The surface that this binder covers is a patch of β-strands carrying aliphatic and aromatic side chains, bordered by loops and short stretches of helix that add polar and charged groups. It belongs to a TIGR03618 family F420-dependent PPOX class oxidoreductase, and the binder is a helical miniprotein of 72 residues.

Target sequence: MSIRLSREEAWEVLAAAHTGILTTLRADGMPIALPVWFVALDERVYVGTPARTKKVARVRRDPRVSFLVESGARWAELVGVHLTGRARVVDEPDLVARVVDALNEKYRAFRTPPEAMPEGTRRYYDVARAVLEIVPDERVLTWDNSRLGIED

Starting binder sequence: SEEEKNVSIFLDMLGKALRYIAGINLDKAELRELYEEAGSNPSDTYFEAAEKVAEYIVGEYSDEIKDTLLNF

Structure prediction before any mutation:
Amino acid sequence: MSIRLSREEAWEVLAAAHTGILTTLRADGMPIALPVWFVALDERVYVGTPARTKKVARVRRDPRVSFLVESGARWAELVGVHLTGRARVVDEPDLVARVVDALNEKYRAFRTPPEAMPEGTRRYYDVARAVLEIVPDERVLTWDNSRLGIED
Amino acid sequence: SEEEKNVSIFLDMLGKALRYIAGINLDKAELRELYEEAGSNPSDTYFEAAEKVAEYIVGEYSDEIKDTLLNF
């Protein structure tokens, strides 16, 4: 009995999820795992994040990343998609615009205009932002434990 | 509603931050309890809730959780 997702199913899981875990590497090789918002487009993962953060600096130095989406409160409910790959900062204006549009649509309900934000919070979002493109390796690790047929 | 969607997405980010930064695993009910104890409510924006929870969390990882909630 297989708990694996097909490639198509895996990308559906990624598209439906709101929070992914992006792991990037420090110069000494230590992996740093952080939650991010993201969009899945054309079997790639895109992350929009402030340009002057450590995760962007880590990607510029070392493009090796992993990306994980997981859910489930109980073992029998666990669903996950884990990919490894390479990330880059996107410089192409058309791709950036396309990714930004997709992010705005996915997270539309949570967008607060900068002028409506509390003053202390505005400084975190009134900054230049970067788009990271994650190109996955061919092999993607997946699991959906509900396929085991275990009740409760 | 827009408010319930906002709360759900905030709690998803909060839960992941606690798990992956601090090693603290809270279920959905426990996350909601923390959110309410911090003084957050469904009318808060994501960032209002993030500031309240970040100020409420005390401990070894509080600065890192705050940075993650506000700088993801």
């Amino acid at each position: 009995m297989s708990i694996r997702l097909s490639r198509e199913e895996a990308w559906e899981v990624l598209a439906a999820a709101h929070t992914g875990i992006l792991t990037t590497l420090r110069a000494d090789g230590m992996p740093i795992a952080l939650p991010v918002w993201f969009v899945a487009l054309d079997e790639r993962v895109y992350v929009g994040t402030p340009a002057r953060t450590k995760k962007v600096a880590r990607v510029r130095r070392d493009p090796r990343v992993s990306f994980l989406v997981e859910s489930g409160a109980r073992w029998a409910e666990l669903v996950g998609v884990h990919l490894t790959g390479r990330a880059r900062v996107v410089d192409e204006p058309d791709l950036v615009a396309r990714v930004v549009d997709a992010l705005n649509e996915k997270y539309r309900a949570f967008r607060t205009p900068p002028e409506a934000m509390p003053e202390g919070t505005r400084r975190y979002y009134d900054v230049a932002r970067a788009v990271l493109e994650i190109v996955p390796d061919e092999r993607v690790l997946t699991w959906d434990n509900s396929r085991l047929g275990i009740e409760d | 509603s827009e408010e319930e969607k906002n709360v759900s997405i905030f709690l998803d980010m909060l839960g992941k931050a606690l798990r992956y930064i601090a090693g603290i695993n809270l279920d959905k009910a426990e996350l909601r309890e923390l959110y309410e104890e911090a003084g957050s409510n469904p009318s808060d924006t994501y960032f209002e809730a993030a500031e309240k929870v970040a100020e409420y969390i005390v401990g070894e990882y509080s600065d890192e959780i705050k940075d993650t909630l506000l700088n993801f």

At the start, binder helix 1 runs from target Phe110 past Trp37 and Thr19 to Glu70. Helix 3 meets target Trp37 and the stretch from Met117 to Tyr125, while helix 4 and the tail reach target Pro35, Trp37 and Tyr124. Each mutant is made from the working design, meaning the best one so far, and compared with it. All structures and effects described here are computational predictions, assessed at the interface rather than measured.

The mutation p.Val58Ala is computed to be about neutral. Neither side chain makes lasting contact with the target from this binder loop. Elsewhere, binder Tyr46 gains contact with target Phe110, and binder Lys66 comes near the similarly charged target Arg123. The starting sequence remains the working design.

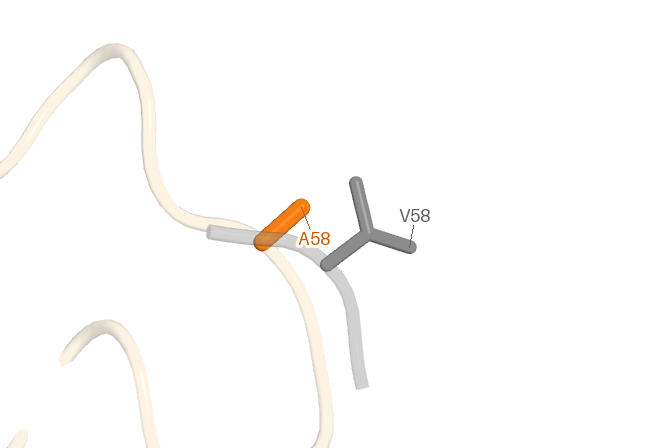
The site of p.Val58Ala, with the old side chain gray and the new one orange; target residues, blue in the close-ups, are too distant to appear here. The close-ups each come from a single predicted structure, whose polar contacts are dashed; some don't hold up in repeat predictions, and the text doesn't count them.

In helix 1, p.Ile9Lys is computed to be strongly unfavorable. Isoleucine rests against the rings of target His18, Trp37 and Phe110, and with lysine the binder can no longer be placed reliably. The likely cost is that of burying a charge among aromatic groups.

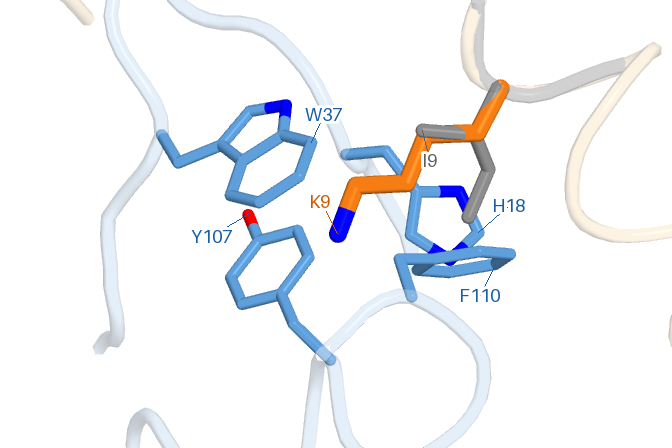
The p.Ile9Lys mutant laid onto the earlier pose, with target His18, Trp37, Tyr107 and Phe110.

The helix 3 mutant p.Phe47Met is expected to bind about as well as the working design. Methionine keeps phenylalanine's contacts with target Thr121 and Tyr125 but loses Met117. A flexible hydrophobic chain seems able to stand in for the ring, though with no gain, so Phe47 stays.

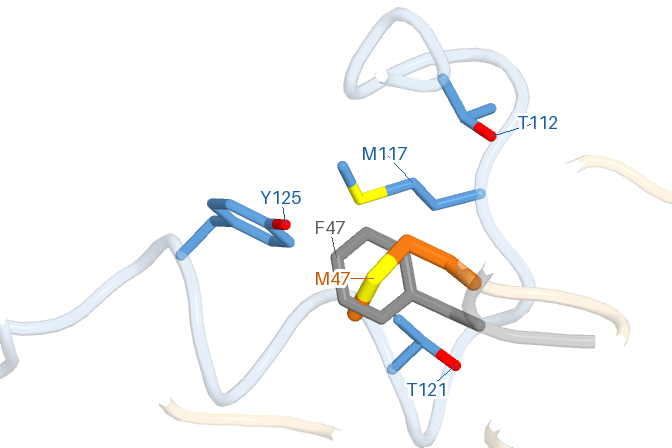
The site of p.Phe47Met, with target Thr112, Met117, Thr121 and Tyr125.

With p.Ile21Ala, the design is expected to be a much weaker binder. Binder Ile21, in helix 1, lies against target Leu34, and the alanine mutant has no dependable binding pose. A methyl group may be too small to maintain the packing, whether against the target or within the binder.

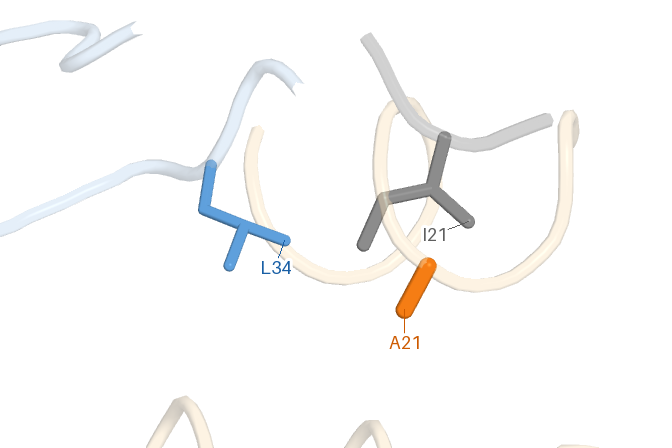
The site of p.Ile21Ala beside target Leu34.

The mutation p.Asn6Arg is computed to be favorable. Early in helix 1, asparagine touches only target Phe110, whereas arginine lies against Ala109 as well, and binder Thr45 gains contact with target Thr112. Arginine's long chain offers packing surface as well as charge and plausibly covers this target loop better. This mutant becomes the working design.

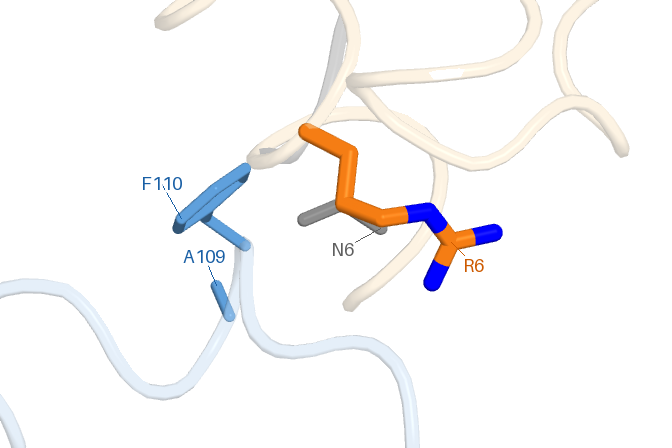
The site of p.Asn6Arg, with target Ala109 and Phe110.

In the binder's tail, p.Asn71Val is computed to be unfavorable. Valine keeps the contact with target Tyr124 and adds Pro50, and binder Glu51 gains a hydrogen bond to target Thr121. However, binder Lys16 loses its salt bridge with target Glu70, which may outweigh those gains.

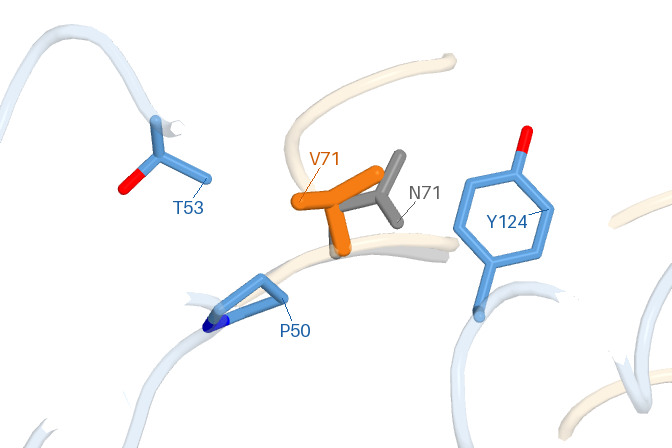
The site of p.Asn71Val, with target Pro50, Thr53 and Tyr124.

A much weaker binder is expected from p.Thr68Met. Threonine in helix 4 sits against target Pro35, and with methionine the arrangement of the complex becomes uncertain. There is probably too little room here for a long side chain.

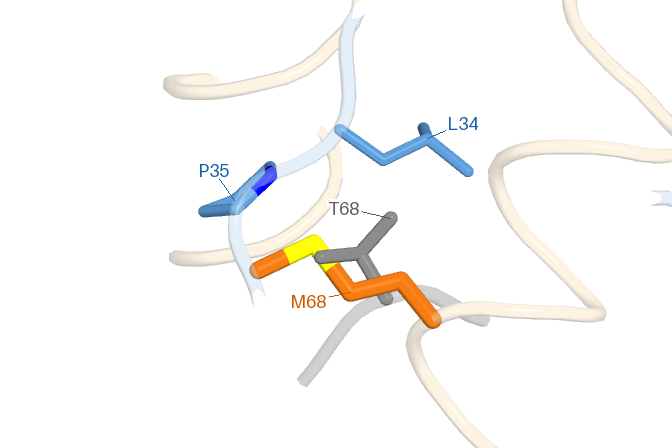
The site of p.Thr68Met, with target Leu34 and Pro35.

At the C-terminus, p.Phe72Tyr is computed to be unfavorable. Both rings contact target Trp37, but the mutant loses the hydrogen bond from this residue's backbone to target Arg129. Accommodating the extra hydroxyl may shift the end of the chain.

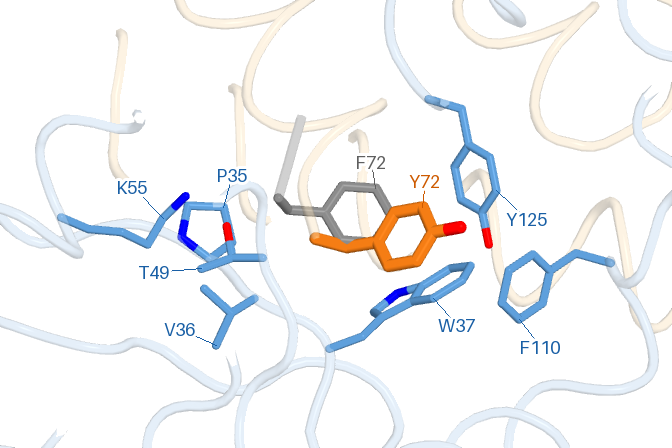
The site of p.Phe72Tyr, with target residues including Trp37, Thr49, Lys55 and Tyr125.

The helix 1 mutation p.Tyr20Arg is computed to be strongly unfavorable. Tyrosine lies against target Ile21 and Leu68 and hydrogen-bonds to target Glu70. Although arginine could in principle pair with that glutamate, no convincing complex emerges, suggesting that it substitutes poorly for the ring on these hydrophobic strand residues.

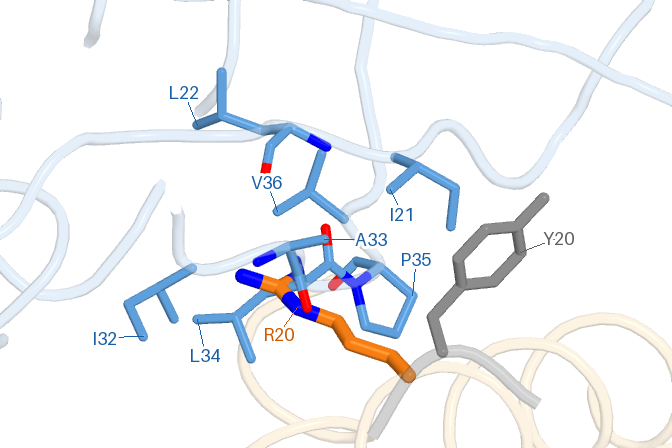
The p.Tyr20Arg mutant laid onto the earlier pose, with target residues including Ile21, Ala33, Leu34 and Pro35.

The mutant p.Lys66Tyr is expected to be a weaker binder. Lysine in helix 4 has no persistent partner on the target, and tyrosine only grazes target Thr121. These contacts do not explain the decline.

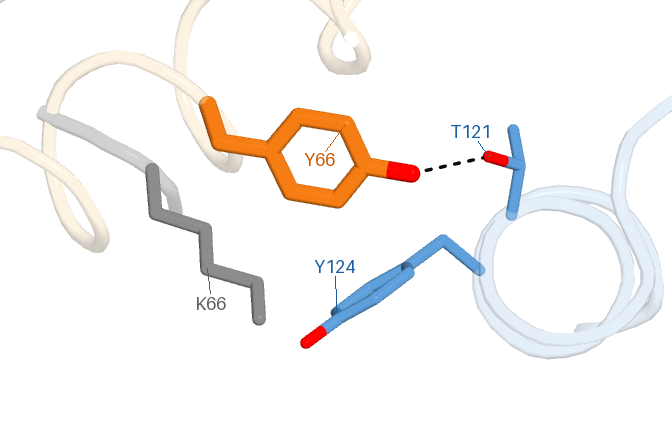
The site of p.Lys66Tyr, with target Thr121 and Tyr124.

Back at binder position 9, p.Ile9Glu is computed to be strongly unfavorable. In the working design, isoleucine contacts target His18 and Trp37, while glutamate leaves the binding mode unresolved. Since both charges fare badly, the site probably needs a nonpolar side chain.

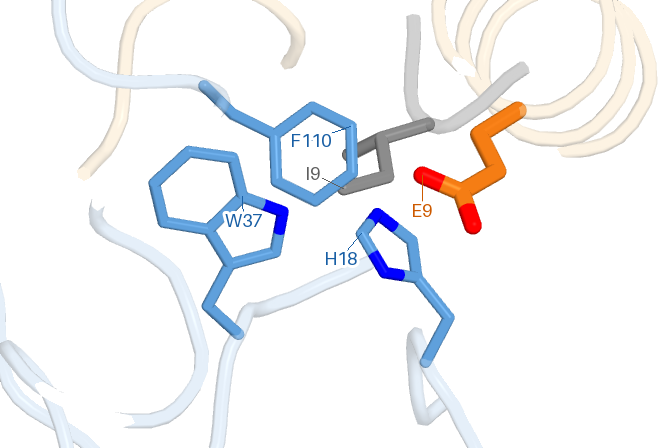
The site of p.Ile9Glu, with target His18, Trp37 and Phe110.

With p.Lys16Tyr, a much weaker binder is expected. This helix 1 lysine runs along target Thr19, Ile21 and Pro35, forms a salt bridge with target Glu70 and hydrogen-bonds to that residue's backbone. The tyrosine mutant cannot be positioned with confidence, perhaps because of the ring's bulk or the missing charge.

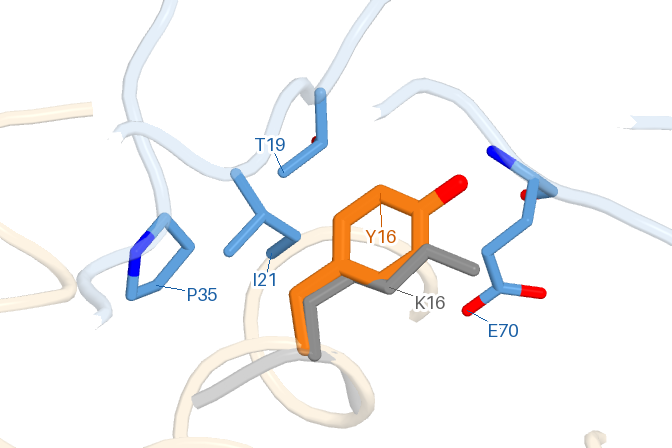
The p.Lys16Tyr mutant laid onto the earlier pose, with target Thr19, Ile21, Pro35 and Glu70.

At the same position, p.Lys16Asn is also computed to be strongly unfavorable. No reliable pose replaces the lysine's network around target Glu70. Asparagine is small, so bulk alone cannot account for both results, and lysine's combination of reach and positive charge is the likelier requirement.

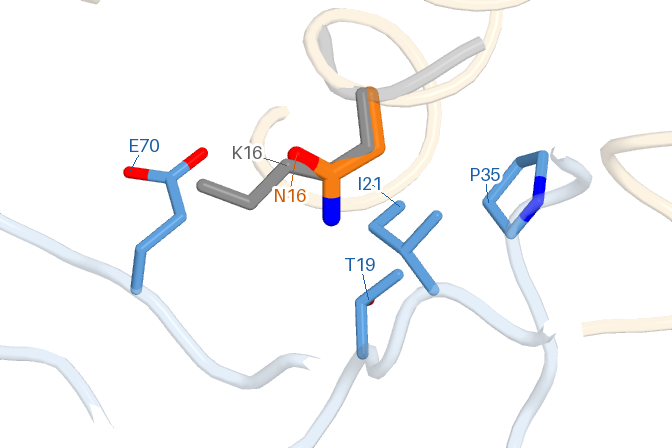
The p.Lys16Asn mutant superimposed on the earlier pose, with target Thr19, Ile21, Pro35 and Glu70.

The mutant p.Met13Gln is expected to be a far weaker binder. From the middle of helix 1, methionine nestles among target Thr19, Pro35, Val36 and Trp37, whereas glutamine yields no well-defined complex. The side chains are similar in length, which points to the polar amide as the problem.

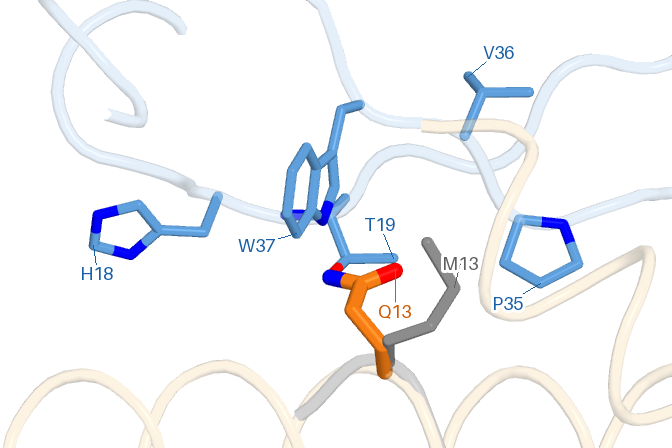
The p.Met13Gln mutant laid onto the earlier pose, with target His18, Thr19, Pro35, Val36 and Trp37.

The mutation p.Tyr20Leu is computed to be unfavorable. Leucine keeps the contact with target Ile21 and trades Leu68 for Ala33 and Leu34, but cannot hydrogen-bond to target Glu70. That glutamate also loses its salt bridge with binder Arg19 and the bond from its backbone to binder Lys16. Elsewhere, binder Phe47 gains contact with target Met117, binder Glu51 hydrogen-bonds to target Thr121, and the backbone of binder Leu70 bonds to target Tyr125. Taken with the arginine result, this suggests that hydrophobic packing preserves the pose while tyrosine's hydroxyl helps organize the polar network.

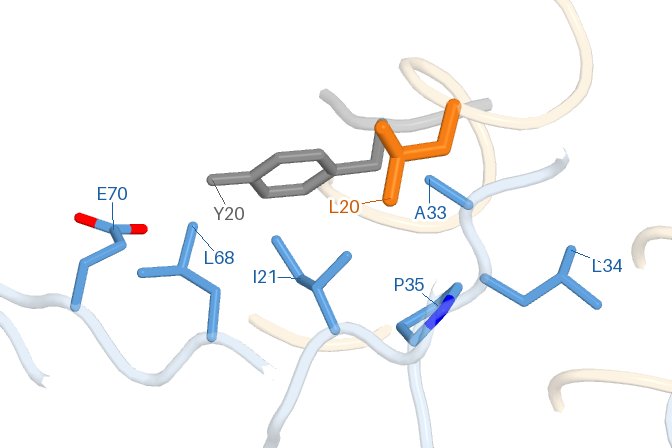
The site of p.Tyr20Leu, with target Ile21, Ala33, Leu34, Pro35, Leu68 and Glu70.

In helix 3, p.Tyr46Lys is computed to be strongly unfavorable. Tyrosine leans on target Trp37 and Phe110, and with lysine the binder finds no trustworthy placement. As at binder position 9, these rings seem to tolerate a charged replacement poorly.

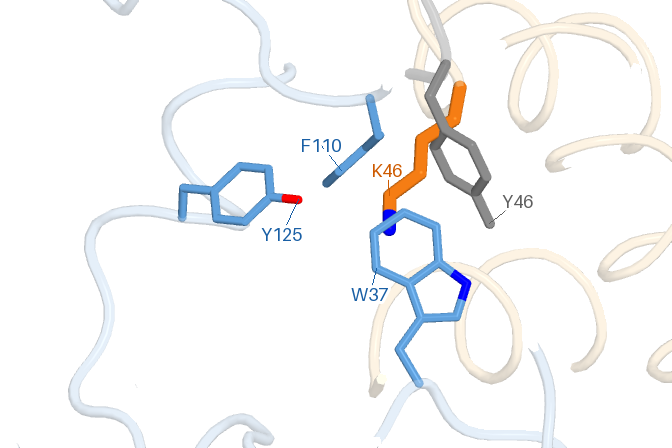
The p.Tyr46Lys mutant laid onto the earlier pose, with target Trp37, Phe110 and Tyr125.

The helix 1 mutant p.Asp12Tyr is expected to be a much weaker binder. Aspartate hydrogen-bonds to target Thr19, and tyrosine leaves the pose in doubt. The large ring probably forfeits that short-range bond and may also crowd the target loop.

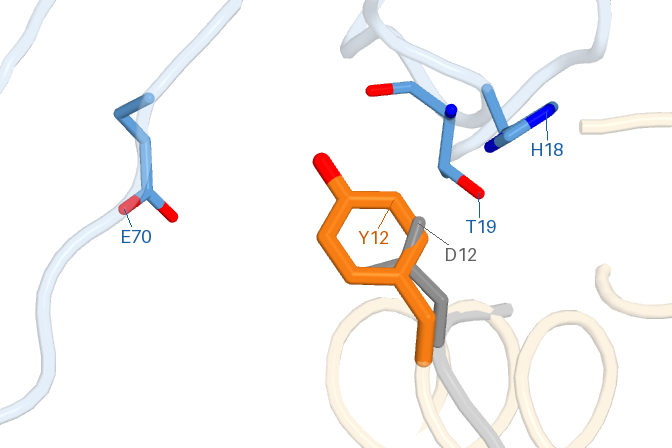
The p.Asp12Tyr mutant superimposed on the earlier pose, with target His18, Thr19 and Glu70.

Near the start of helix 1, p.Lys5Glu is computed to be strongly favorable. Both side chains touch target Ala109, so the direct contact does not explain the gain. Binder Glu2 now also meets Ala109, binder Ile9 reaches target Tyr107, and binder Asp12 bonds to the backbone of target Thr19. Meanwhile, binder Lys16 and Ile21 lose contact with target Pro35 and Leu34, respectively, and the backbone of binder Phe72 loses its bond to target Arg129. The reversed charge may suit a target loop that includes Arg108, although no salt bridge to it appears. The working design now carries Glu5 along with Arg6.

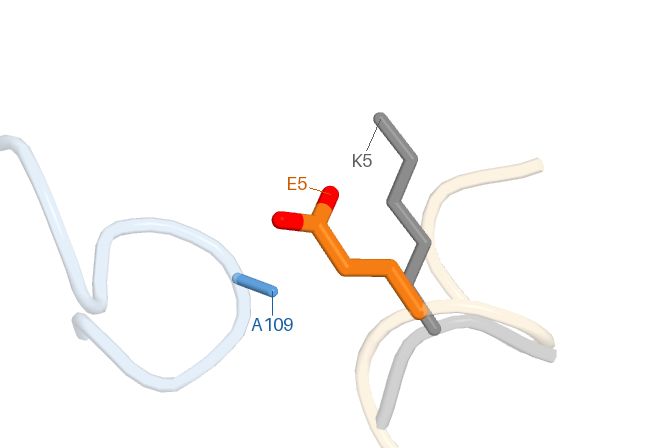
The site of p.Lys5Glu beside target Ala109.

In helix 4, p.Thr68Ala is expected to give a stronger binder. Alanine keeps threonine's contact with target Pro35. Binder Phe10 and Tyr20 gain contacts with target Phe110 and Leu68, respectively, while binder Phe72 loses one with target Val36. Given the methionine result, a small side chain here plausibly lets the binder settle more comfortably. The mutation is kept.

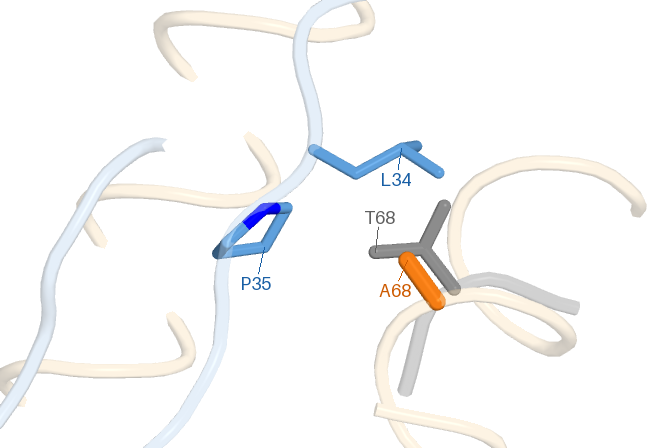
The site of p.Thr68Ala, with target Leu34 and Pro35.

The best design overall is p.Lys5Glu/p.Asn6Arg/p.Thr68Ala. It is expected to be a much stronger binder than the starting design, and its interface is predicted with confidence.

Final binder sequence: SEEEERVSIFLDMLGKALRYIAGINLDKAELRELYEEAGSNPSDTYFEAAEKVAEYIVGEYSDEIKDALLNF

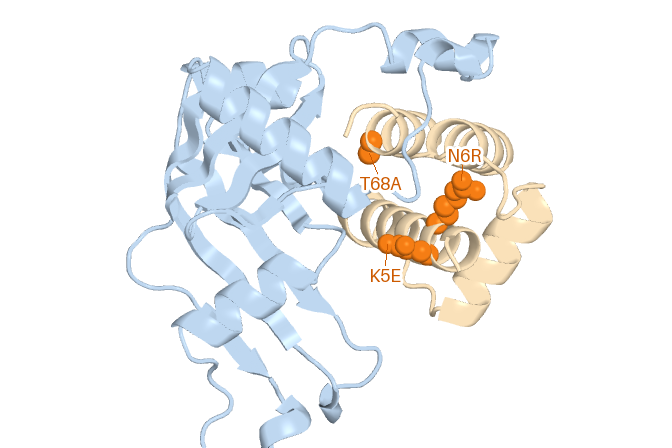
The whole final complex, with the target pale blue, the binder pale orange and the side chains changed by p.Lys5Glu/p.Asn6Arg/p.Thr68Ala as orange spheres.

For this target, the predictions favor a hydrophobic center with well-placed polar groups beside it. Binder Ile9, Met13 and Tyr46 cover the patch around target Trp37 and appear to need nonpolar or aromatic side chains. Binder position 21 prefers isoleucine to alanine, while position 47 accepts phenylalanine or methionine. On the polar side, the favored arrangement has binder Asp12 bonding to target Thr19, and binder Lys16, Arg19 and Tyr20 gathered around target Glu70.

The computed gains come from glutamate at binder position 5 and arginine at position 6, beside the target loop containing Ala109 and Phe110, and from a small residue at position 68, facing target Pro35. In the binder, the predictions argue against charge at positions 9, 20 and 46, a polar amide at 13, bulk at 12 or 68, tyrosine at 66 or 72, valine at 71, and mutations that trade away the bonds to target Glu70 for extra packing.